The target is a GyrI-like domain-containing protein from Tessaracoccus.

Target sequence: MTDTTDPTTPQVVNRDPATTAAVRAHERMDNLAQLYDRAFPALAEVLGQQGLEHGAPFGMYGPVDEGVVDIEIGFTTSAPVEPSGDVVPGQLPGGEYATMTHVGPYDGLGASWEALGQWIKEQGRTSGQTVFEVYTDDPVGSDPAALRTDLFWSLV

Starting binder sequence: NDDYFFYVIQFLSSFLGQYFLMKKLIEKNAKNEEEKKRLDALVSEAFTKSMTQDYEELKKKLQ

Folding the sequences together gives this model.
């Protein structure tokens, strides 16, 4: 380990790919609650049935066109899931990212994304098209003021 | 453009996080399956309503 940094401060990292179990959708922005209501129970059921160890849930956000978003949601996993229904094996892509940890309630996530995006500009860097967040803490088992969400924005 | 993508990320991130919180709270605190179903329905309705309102506001920002 070559550095010691405050994770709430933006930084650049290189990541290895992370294996996931995911649901991918091309979904209307005003229908996301229904997508989540379908996807997360399906993910939980499939991972439970396969006995597959999994980590934190994630959301990965792609392009939006005419109010439809290309979105991928799921869990990091210790091994690829066997495909079942809408649940497929996937990856959080490796590569160079601007990253920071949002600490606090989820209604503050927008401000942290804004800070990260502004930080990328201040570094003279260009953001890429891969954007994801990982919810590393159980929101019920954690102090809300200490909840961590890791934000990742790819760099070109 | 970067401003458009940025506003969209703010919208998406906020709703996914709050969705997780509410579903986890129901799972932990519902007394039985009937209460869980009732709370799930109320939360899904509230999120659908809130997402519709916030998406309309997002569309205004993107004009």
């Amino acid at each position: 380990m070559t550095d010691t940094t405050d994770p709430t401060t933006p930084q650049v990292v290189n990541r290895d790919p992370a294996t996931t179990a995911a649901v991918r959708a091309h979904e209307r922005m005003d229908n996301l609650a229904q997508l989540y209501d379908r996807a997360f129970p399906a993910l939980a059921e499939v991972l439970g049935q396969q006995g597959l160890e999994h980590g934190a849930p994630f959301g990965m956000y792609g392009p939006v066109d005419e109010g439809v978003v290309d979105i991928e949601i799921g869990f990091t996993t210790s091994a690829p899931v066997e495909p079942s229904g809408d649940v497929v094996p996937g990856q959080l892509p490796g590569g160079e990212y601007a990253t920071m940890t949002h600490v606090g309630p989820y209604d503050g996530l927008g401000a942290s994304w804004e800070a990260l995006g502004q930080w990328i500009k201040e570094q003279g860097r260009t953001s890429g098209q891969t954007v994801f967040e990982v919810y590393t803490d159980d929101p019920v088992g954690s102090d809300p003021a200490a909840l961590r969400t890791d934000l990742f924005w790819s760099l070109v | 453009n970067d401003d458009y993508f940025f506003y969209v990320i703010q919208f998406l991130s906020s709703f996914l996080g709050q969705y997780f919180l509410m579903k986890k709270l129901i799972e932990k605190n519902a007394k039985n399956e009937e209460e869980k179903k009732r709370l799930d329905a109320l939360v899904s309705e509230a999120f659908t309503k809130s997402m519709t309102q916030d998406y309309e506001e997002l569309k205004k920002k993107l004009q």

Every structure here is computed, and every effect on binding is predicted from those structures rather than measured.

## Variant 1

Think of p.Tyr4Asp, p.Phe6Tyr and p.Leu12Gln, all in the binder's first helix, as a predicted downgrade from the parent sequence, our best design so far. Originally, Tyr4 rests on target Val64, Phe6 on target Trp113, Glu114 and Trp153, and Leu12 on target Met29 and Tyr61. The variant cannot be placed reliably, perhaps because these largely greasy surfaces disfavor added polarity. We keep the parent.

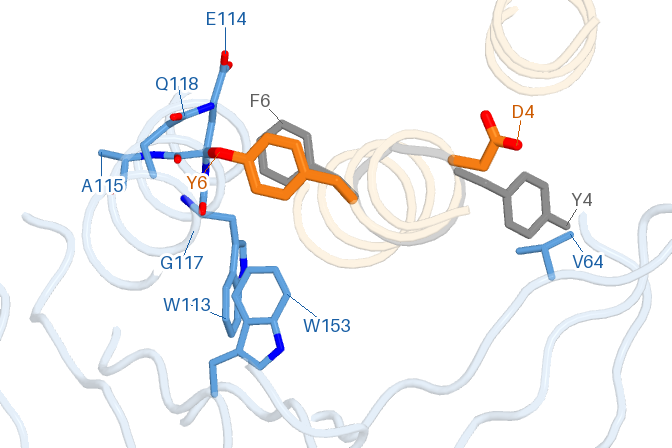
Binder changes p.Phe6Tyr and p.Tyr4Asp near target Val64, Trp113 and Trp153, with old side chains gray, new ones orange and target residues blue. In every panel, a dashed line is a polar contact in that particular model; the text goes by what most predictions agree on, which may be fewer bonds.

## Variant 2

Consider p.Leu12Trp with p.Thr48Met, which greatly worsens predicted binding. Thr48, in the second helix, only grazes target Ala33, while Leu12 sits against target Met29 and Tyr61. Tryptophan may be too bulky there, but with no trustworthy arrangement to inspect, we cannot separate the changes. Both are dropped.

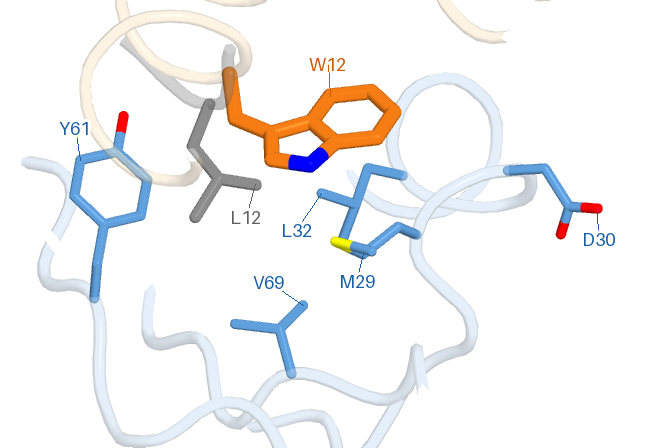
Binder change p.Leu12Trp near target Met29, Leu32 and Tyr61.

## Variant 3

With p.Gly17Leu and p.Tyr55Val on the binder, predicted affinity falls far below that of the parent sequence, which stays. The backbone of Gly17 hydrogen-bonds to target Tyr135, a close approach that leucine might obstruct. In the second helix, valine removes a ring lying against target Met29 and Gly67. Either could explain why the modelled complex becomes uncertain.

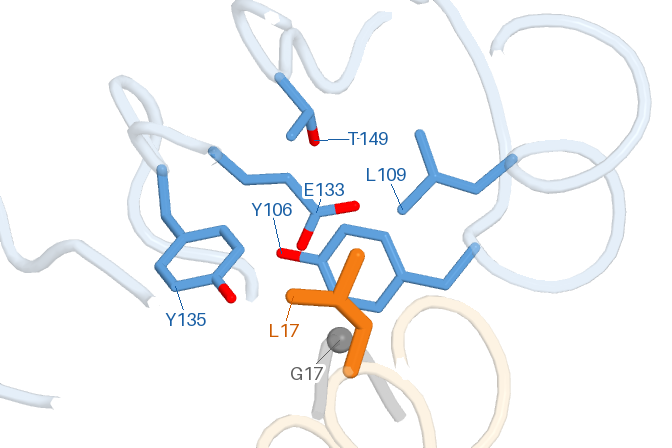
Binder change p.Gly17Leu near target Tyr106, Glu133 and Tyr135.

## Variant 4

Now, when it comes to p.Tyr4Lys, p.Val8Ile and p.Leu12Asp, predicted binding gets worse. The original residues together cover target Met29, Tyr61 and Val64, and their replacements have no dependable placement. Burying charge on this hydrophobic patch would plausibly be costly, so we move on with the same parent.

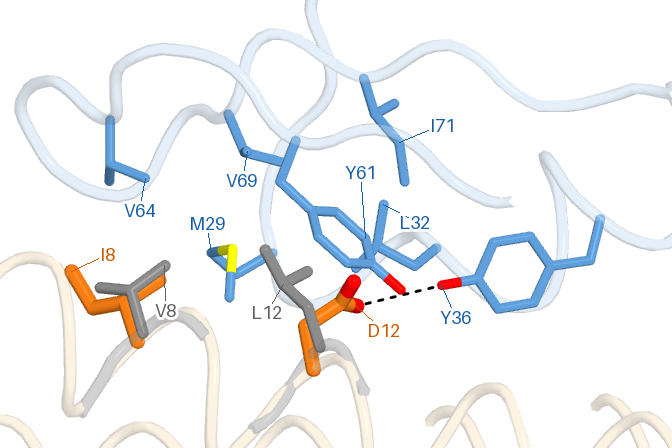
Binder changes p.Leu12Asp and p.Val8Ile near target Met29, Tyr61 and Val64.

## Variant 5

Think of p.Gln18Asn and p.Thr52Val, one in each helix, as a predicted upgrade. Gln18 hardly reaches target Tyr106 and Asp107, whereas the shorter asparagine hydrogen-bonds to Asp107. Val52 meets target Asp30, where threonine had no lasting contact. Nearby, binder Ser14 gains hydrogen bonds to the target backbone as Gln10 loses its own. Either change may contribute, and both enter the parent sequence.

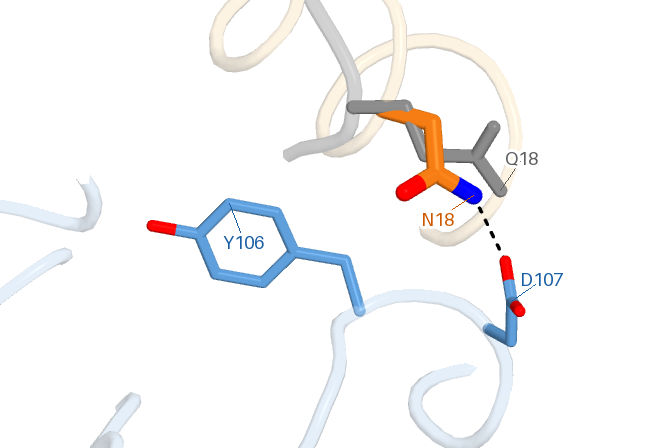
Binder change p.Gln18Asn beside target Tyr106 and Asp107.

## Variant 6

Consider p.Met51Leu, which greatly improves predicted binding on its own. In the second helix, methionine only brushes target Met29 and Leu32, while leucine settles against both. Binder Phe15 also gains contact with target Leu32 and Ala33. The branched, less flexible side chain probably fits this hydrophobic patch more snugly, and we carry it forward.

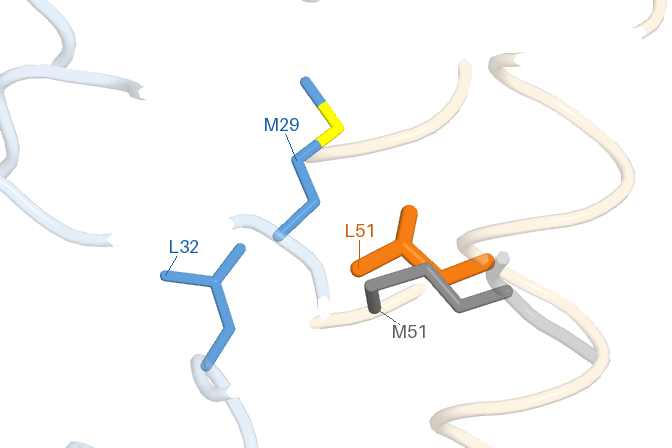
Binder change p.Met51Leu beside target Met29 and Leu32.

## Variant 7

With p.Val52Met on the binder, predicted affinity roughly matches the parent sequence. Methionine keeps valine's contact with target Asp30 and extends to target Met29, but binder Leu51 loses target Leu32. The gain and loss may cancel, and valine stays.

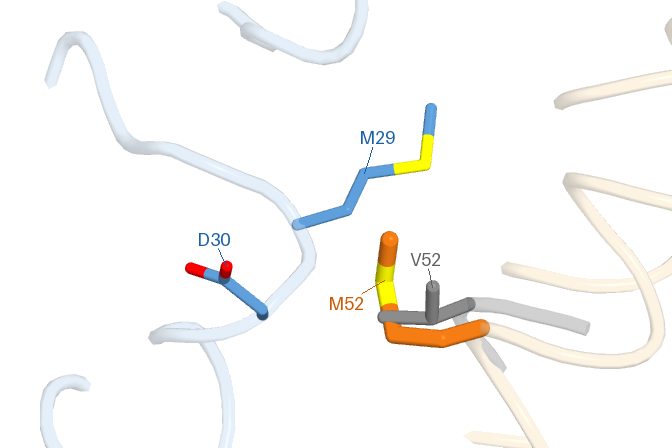
Binder change p.Val52Met beside target Met29 and Asp30.

## Variant 8

Now, when it comes to p.Ile9Val and p.Phe20Arg in the first helix, predicted binding stays about where it was. Valine keeps target Tyr61 and Trp113 and adds Val131. Arginine gives up the ring's contacts with target Pro57, Tyr106 and Tyr135 but retains Tyr36 and Pro139, perhaps through its long hydrocarbon stem. Neither change is adopted.

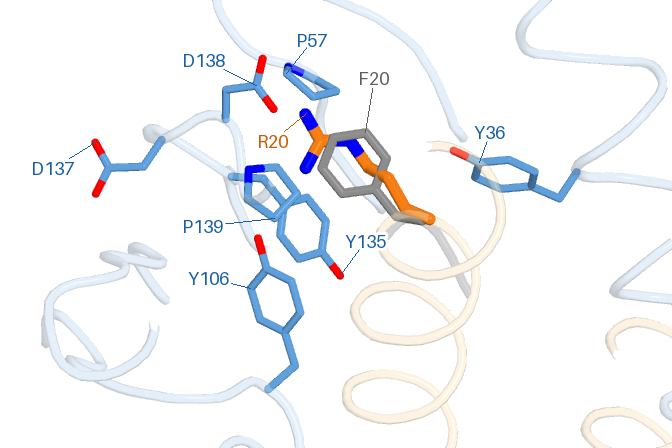
Binder change p.Phe20Arg near target Tyr36, Tyr135 and Pro139.

## Variant 9

Think of p.Phe6Ser, p.Ser14Glu and p.Met22Ala, all in the first helix, as a predicted upgrade. Glu14 lies along target Asp107, Leu109 and Gly110, keeping serine's hydrogen bond to the Gly110 backbone but not to that of Tyr106. Ser6 largely abandons phenylalanine's contacts with target Glu114, Gly117 and Trp153, and position 22 makes no consistent contact either way. The contacts do not single out a cause, and all three changes join the parent sequence.

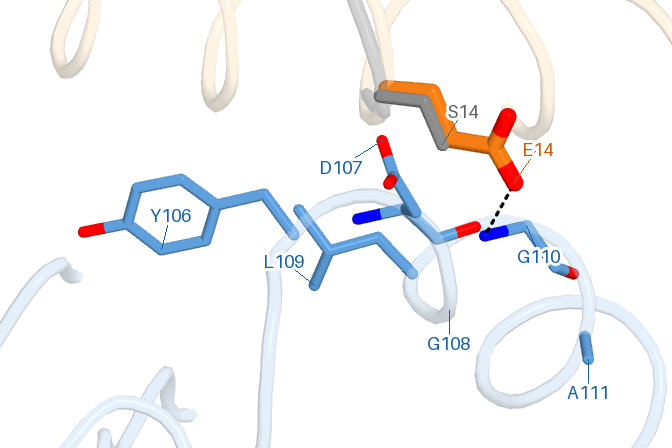
Binder change p.Ser14Glu near target Asp107, Leu109 and Gly110.

## Variant 10

Consider p.Ile9Val with p.Phe20Leu, which worsens predicted binding. Valine holds target Trp113 and Val131 but loses Trp153. Leu20 keeps target Pro57 and Tyr135 and adds Phe40, while losing Tyr36, Tyr106 and Pro139. Both side chains shrink, so reduced coverage could be the cost. The parent stands.

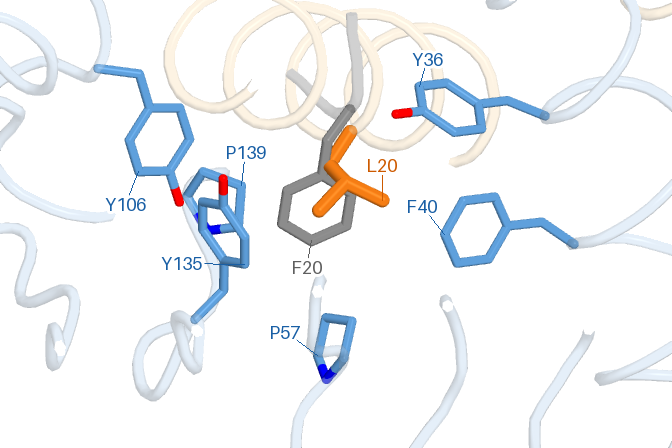
Binder change p.Phe20Leu among target Tyr36, Phe40, Pro57 and Pro139.

## Variant 11

With p.Asp2Gln, p.Ile9Val and p.Phe20Leu on the binder, predicted affinity falls below the parent sequence. At the start of the first helix, Gln2 hydrogen-bonds to target Ser127, where aspartate had no regular partner. Val9 trades target Trp153 for Tyr61, and Leu20 loses the same contacts as before. The added bond apparently cannot compensate, and the variant is set aside.

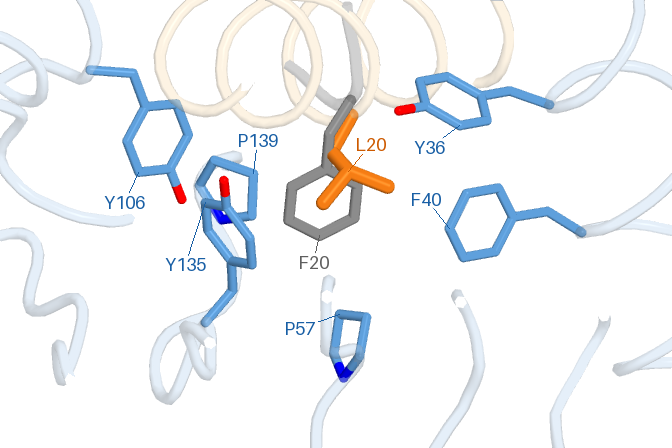
Binder change p.Phe20Leu near target Tyr106, Tyr135 and Pro139.

## Variant 12

Now, when it comes to p.Lys23Arg and p.Tyr55Lys, predicted binding gets much worse. In the first helix, Arg23 preserves lysine's contact with target Tyr36 and its salt bridge to Asp37. Lys55, however, loses tyrosine's contact with target Met29 and Gly67, including a hydrogen bond to the Gly67 backbone, and brings positive charge near target Arg28. That makes it the likelier cause. We keep neither.

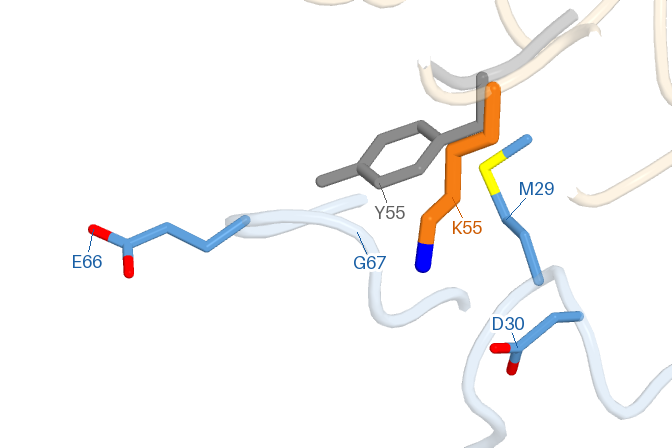
Binder change p.Tyr55Lys near target Met29, Glu66 and Gly67.

## Variant 13

Think of p.Ile9Val alone as about neutral for predicted binding. Valine stays on target Trp113 and Val131, and losing Trp153 seems to matter little. This points toward Leu20 as the liability in variants 10 and 11. The parent keeps isoleucine.

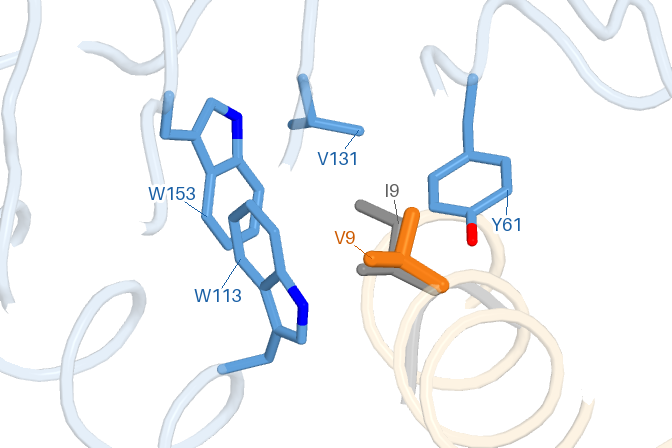
Binder change p.Ile9Val near target Trp113, Val131 and Trp153.

## Variant 14

Consider p.Asp2Gln with p.Tyr4Phe, which leaves predicted binding essentially alone. Gln2 again reaches target Ser127, and Phe4 leans on target Val64 just as tyrosine does, suggesting that the hydroxyl is dispensable here. The parent is unchanged.

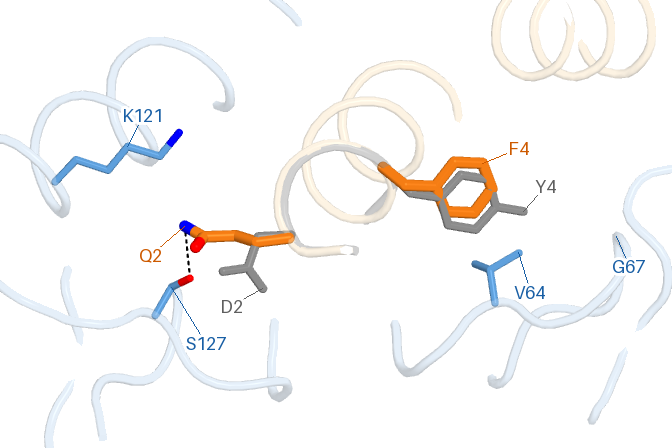
Binder changes p.Tyr4Phe and p.Asp2Gln near target Val64 and Ser127.

## Variant 15

With p.Ile9Phe, p.Phe15Ile and p.Ser44Lys on the binder, predicted affinity decreases. Phe9 adds target Tyr61 to isoleucine's contacts, and Lys44 in the second helix forms a salt bridge with target Asp37, which serine scarcely reaches. But in the first helix, Ile15 loses the ring's hold on target Leu32 and Ala33, and binder Asp3 loses its salt bridge to target Lys121. Those losses, or crowding by Phe9, may outweigh the gains. The parent stays.

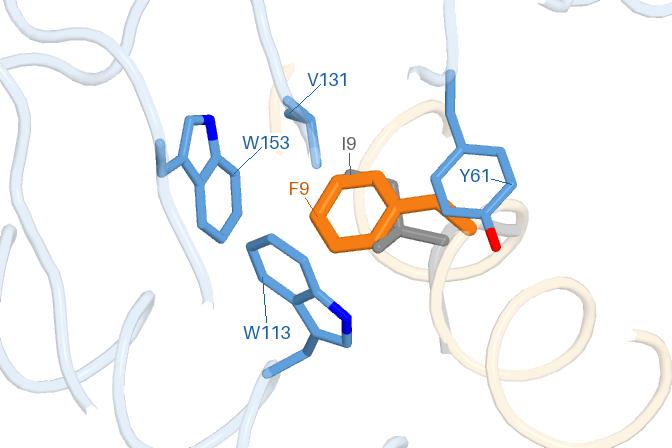
Binder change p.Ile9Phe among target Tyr61, Trp113, Val131 and Trp153.

## Variant 16

Now, when it comes to p.Asp2Gln and p.Phe20Leu, predicted binding gets worse, and the pair is dropped. Gln2 finds target Ser127, while Leu20 again loses target Tyr36, Tyr106 and Pro139. Arginine, tolerated alongside Val9 in an earlier parent, retained Tyr36 and Pro139, so reach may matter more than aromaticity here.

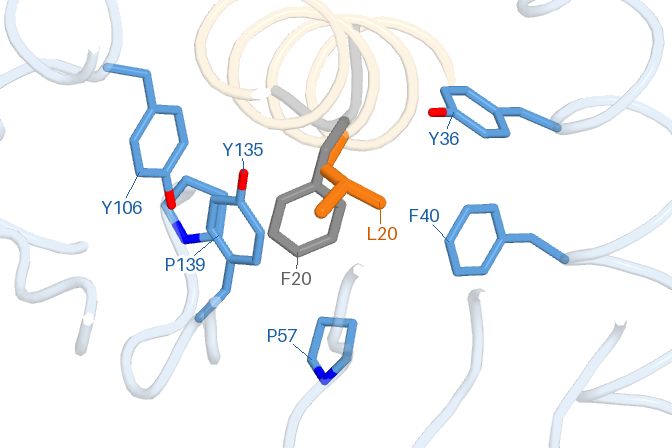
Binder change p.Phe20Leu near target Tyr36, Tyr106 and Pro139.

## Variant 17

Think of p.Asp2Gln by itself as roughly neutral for predicted binding. Its new hydrogen bond to target Ser127 brings no clear benefit, perhaps because water competes at this end of the helix. Asp2 stays, and the evidence against Leu20 grows.

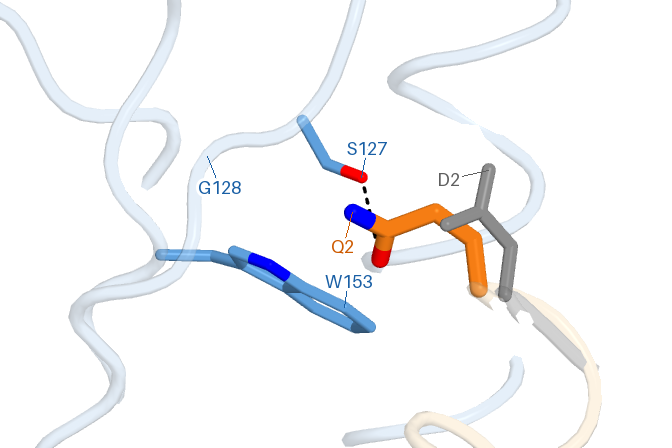
Binder change p.Asp2Gln near target Ser127, Gly128 and Trp153.

## Variant 18

Consider p.Lys28Phe with p.Tyr55Phe, which greatly worsens predicted binding. Late in the first helix, Phe28 touches target Val140 as lysine does, although binder Leu25 loses that contact. Phe55 still lies against target Met29 and Gly67, but lacks the hydroxyl to bond with the Gly67 backbone. That bond may be important, though Phe28 could also be responsible. Neither change is kept.

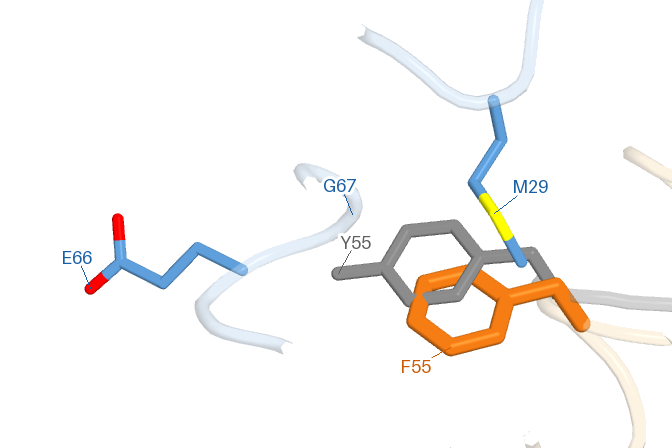
Binder change p.Tyr55Phe beside target Met29, Glu66 and Gly67.

## Variant 19

With p.Val8Ser and p.Glu14Leu on the binder, predicted affinity about matches the parent sequence. Ser8 still meets target Val64. Leu14 keeps target Asp107 and Gly110 but loses Leu109 and the hydrogen bond to Gly110, so glutamate's charge seems inessential. The parent is retained.

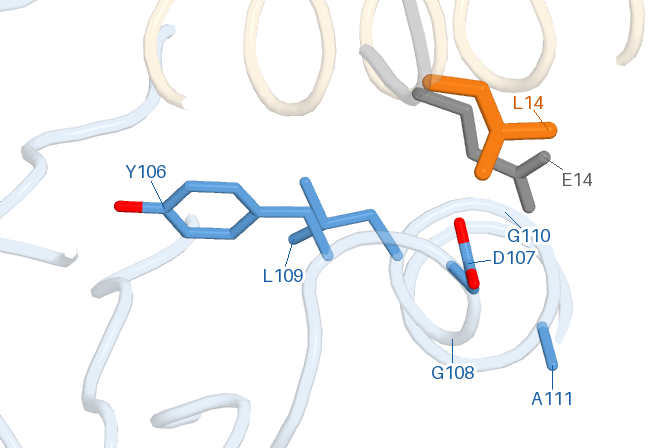
Binder change p.Glu14Leu near target Asp107, Leu109 and Gly110.

## What this target wants

The best design overall is variant 9, carrying p.Phe6Ser, p.Ser14Glu, p.Gln18Asn, p.Met22Ala, p.Met51Leu and p.Thr52Val. Its interface is confidently modelled, and it is predicted to bind far better than the starting design.

Final binder sequence: NDDYFSYVIQFLSEFLGNYFLAKKLIEKNAKNEEEKKRLDALVSEAFTKSLVQDYEELKKKLQ

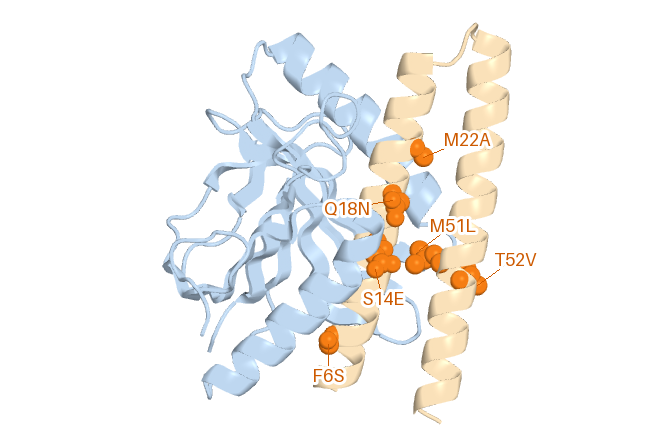
The whole final complex, with the target pale blue, the binder pale orange and side chains that differ from the start as orange spheres.

The predictions favor a hydrophobic face along the first helix. Binder Ile9, or valine, covers target Trp113 and Val131, Leu12 meets target Tyr61, and Phe15 rests on target Leu32 and Ala33. Binder Leu16 sits among the target's tyrosines, and Phe20 spans target Tyr36 to Pro139. In the second helix, Leu51 against target Met29 and Leu32 gives the clearest predicted gain, and Tyr55 offers both a ring and a hydroxyl to target Gly67.

Polar contacts complete the modelled interface, though none is tested in isolation. Binder Ser13 hydrogen-bonds to target Trp113 and Glu133, and Asn18 to target Asp107. Binder Tyr19 and Lys23 engage target Asp37, while Lys24 pairs with target Asp138.

The predictions argue against leucine at binder position 20. More tentatively, since these changes always come with others, they disfavor polar or very bulky residues at 12, losing the ring at 15, bulk at Gly17 and replacing Tyr55.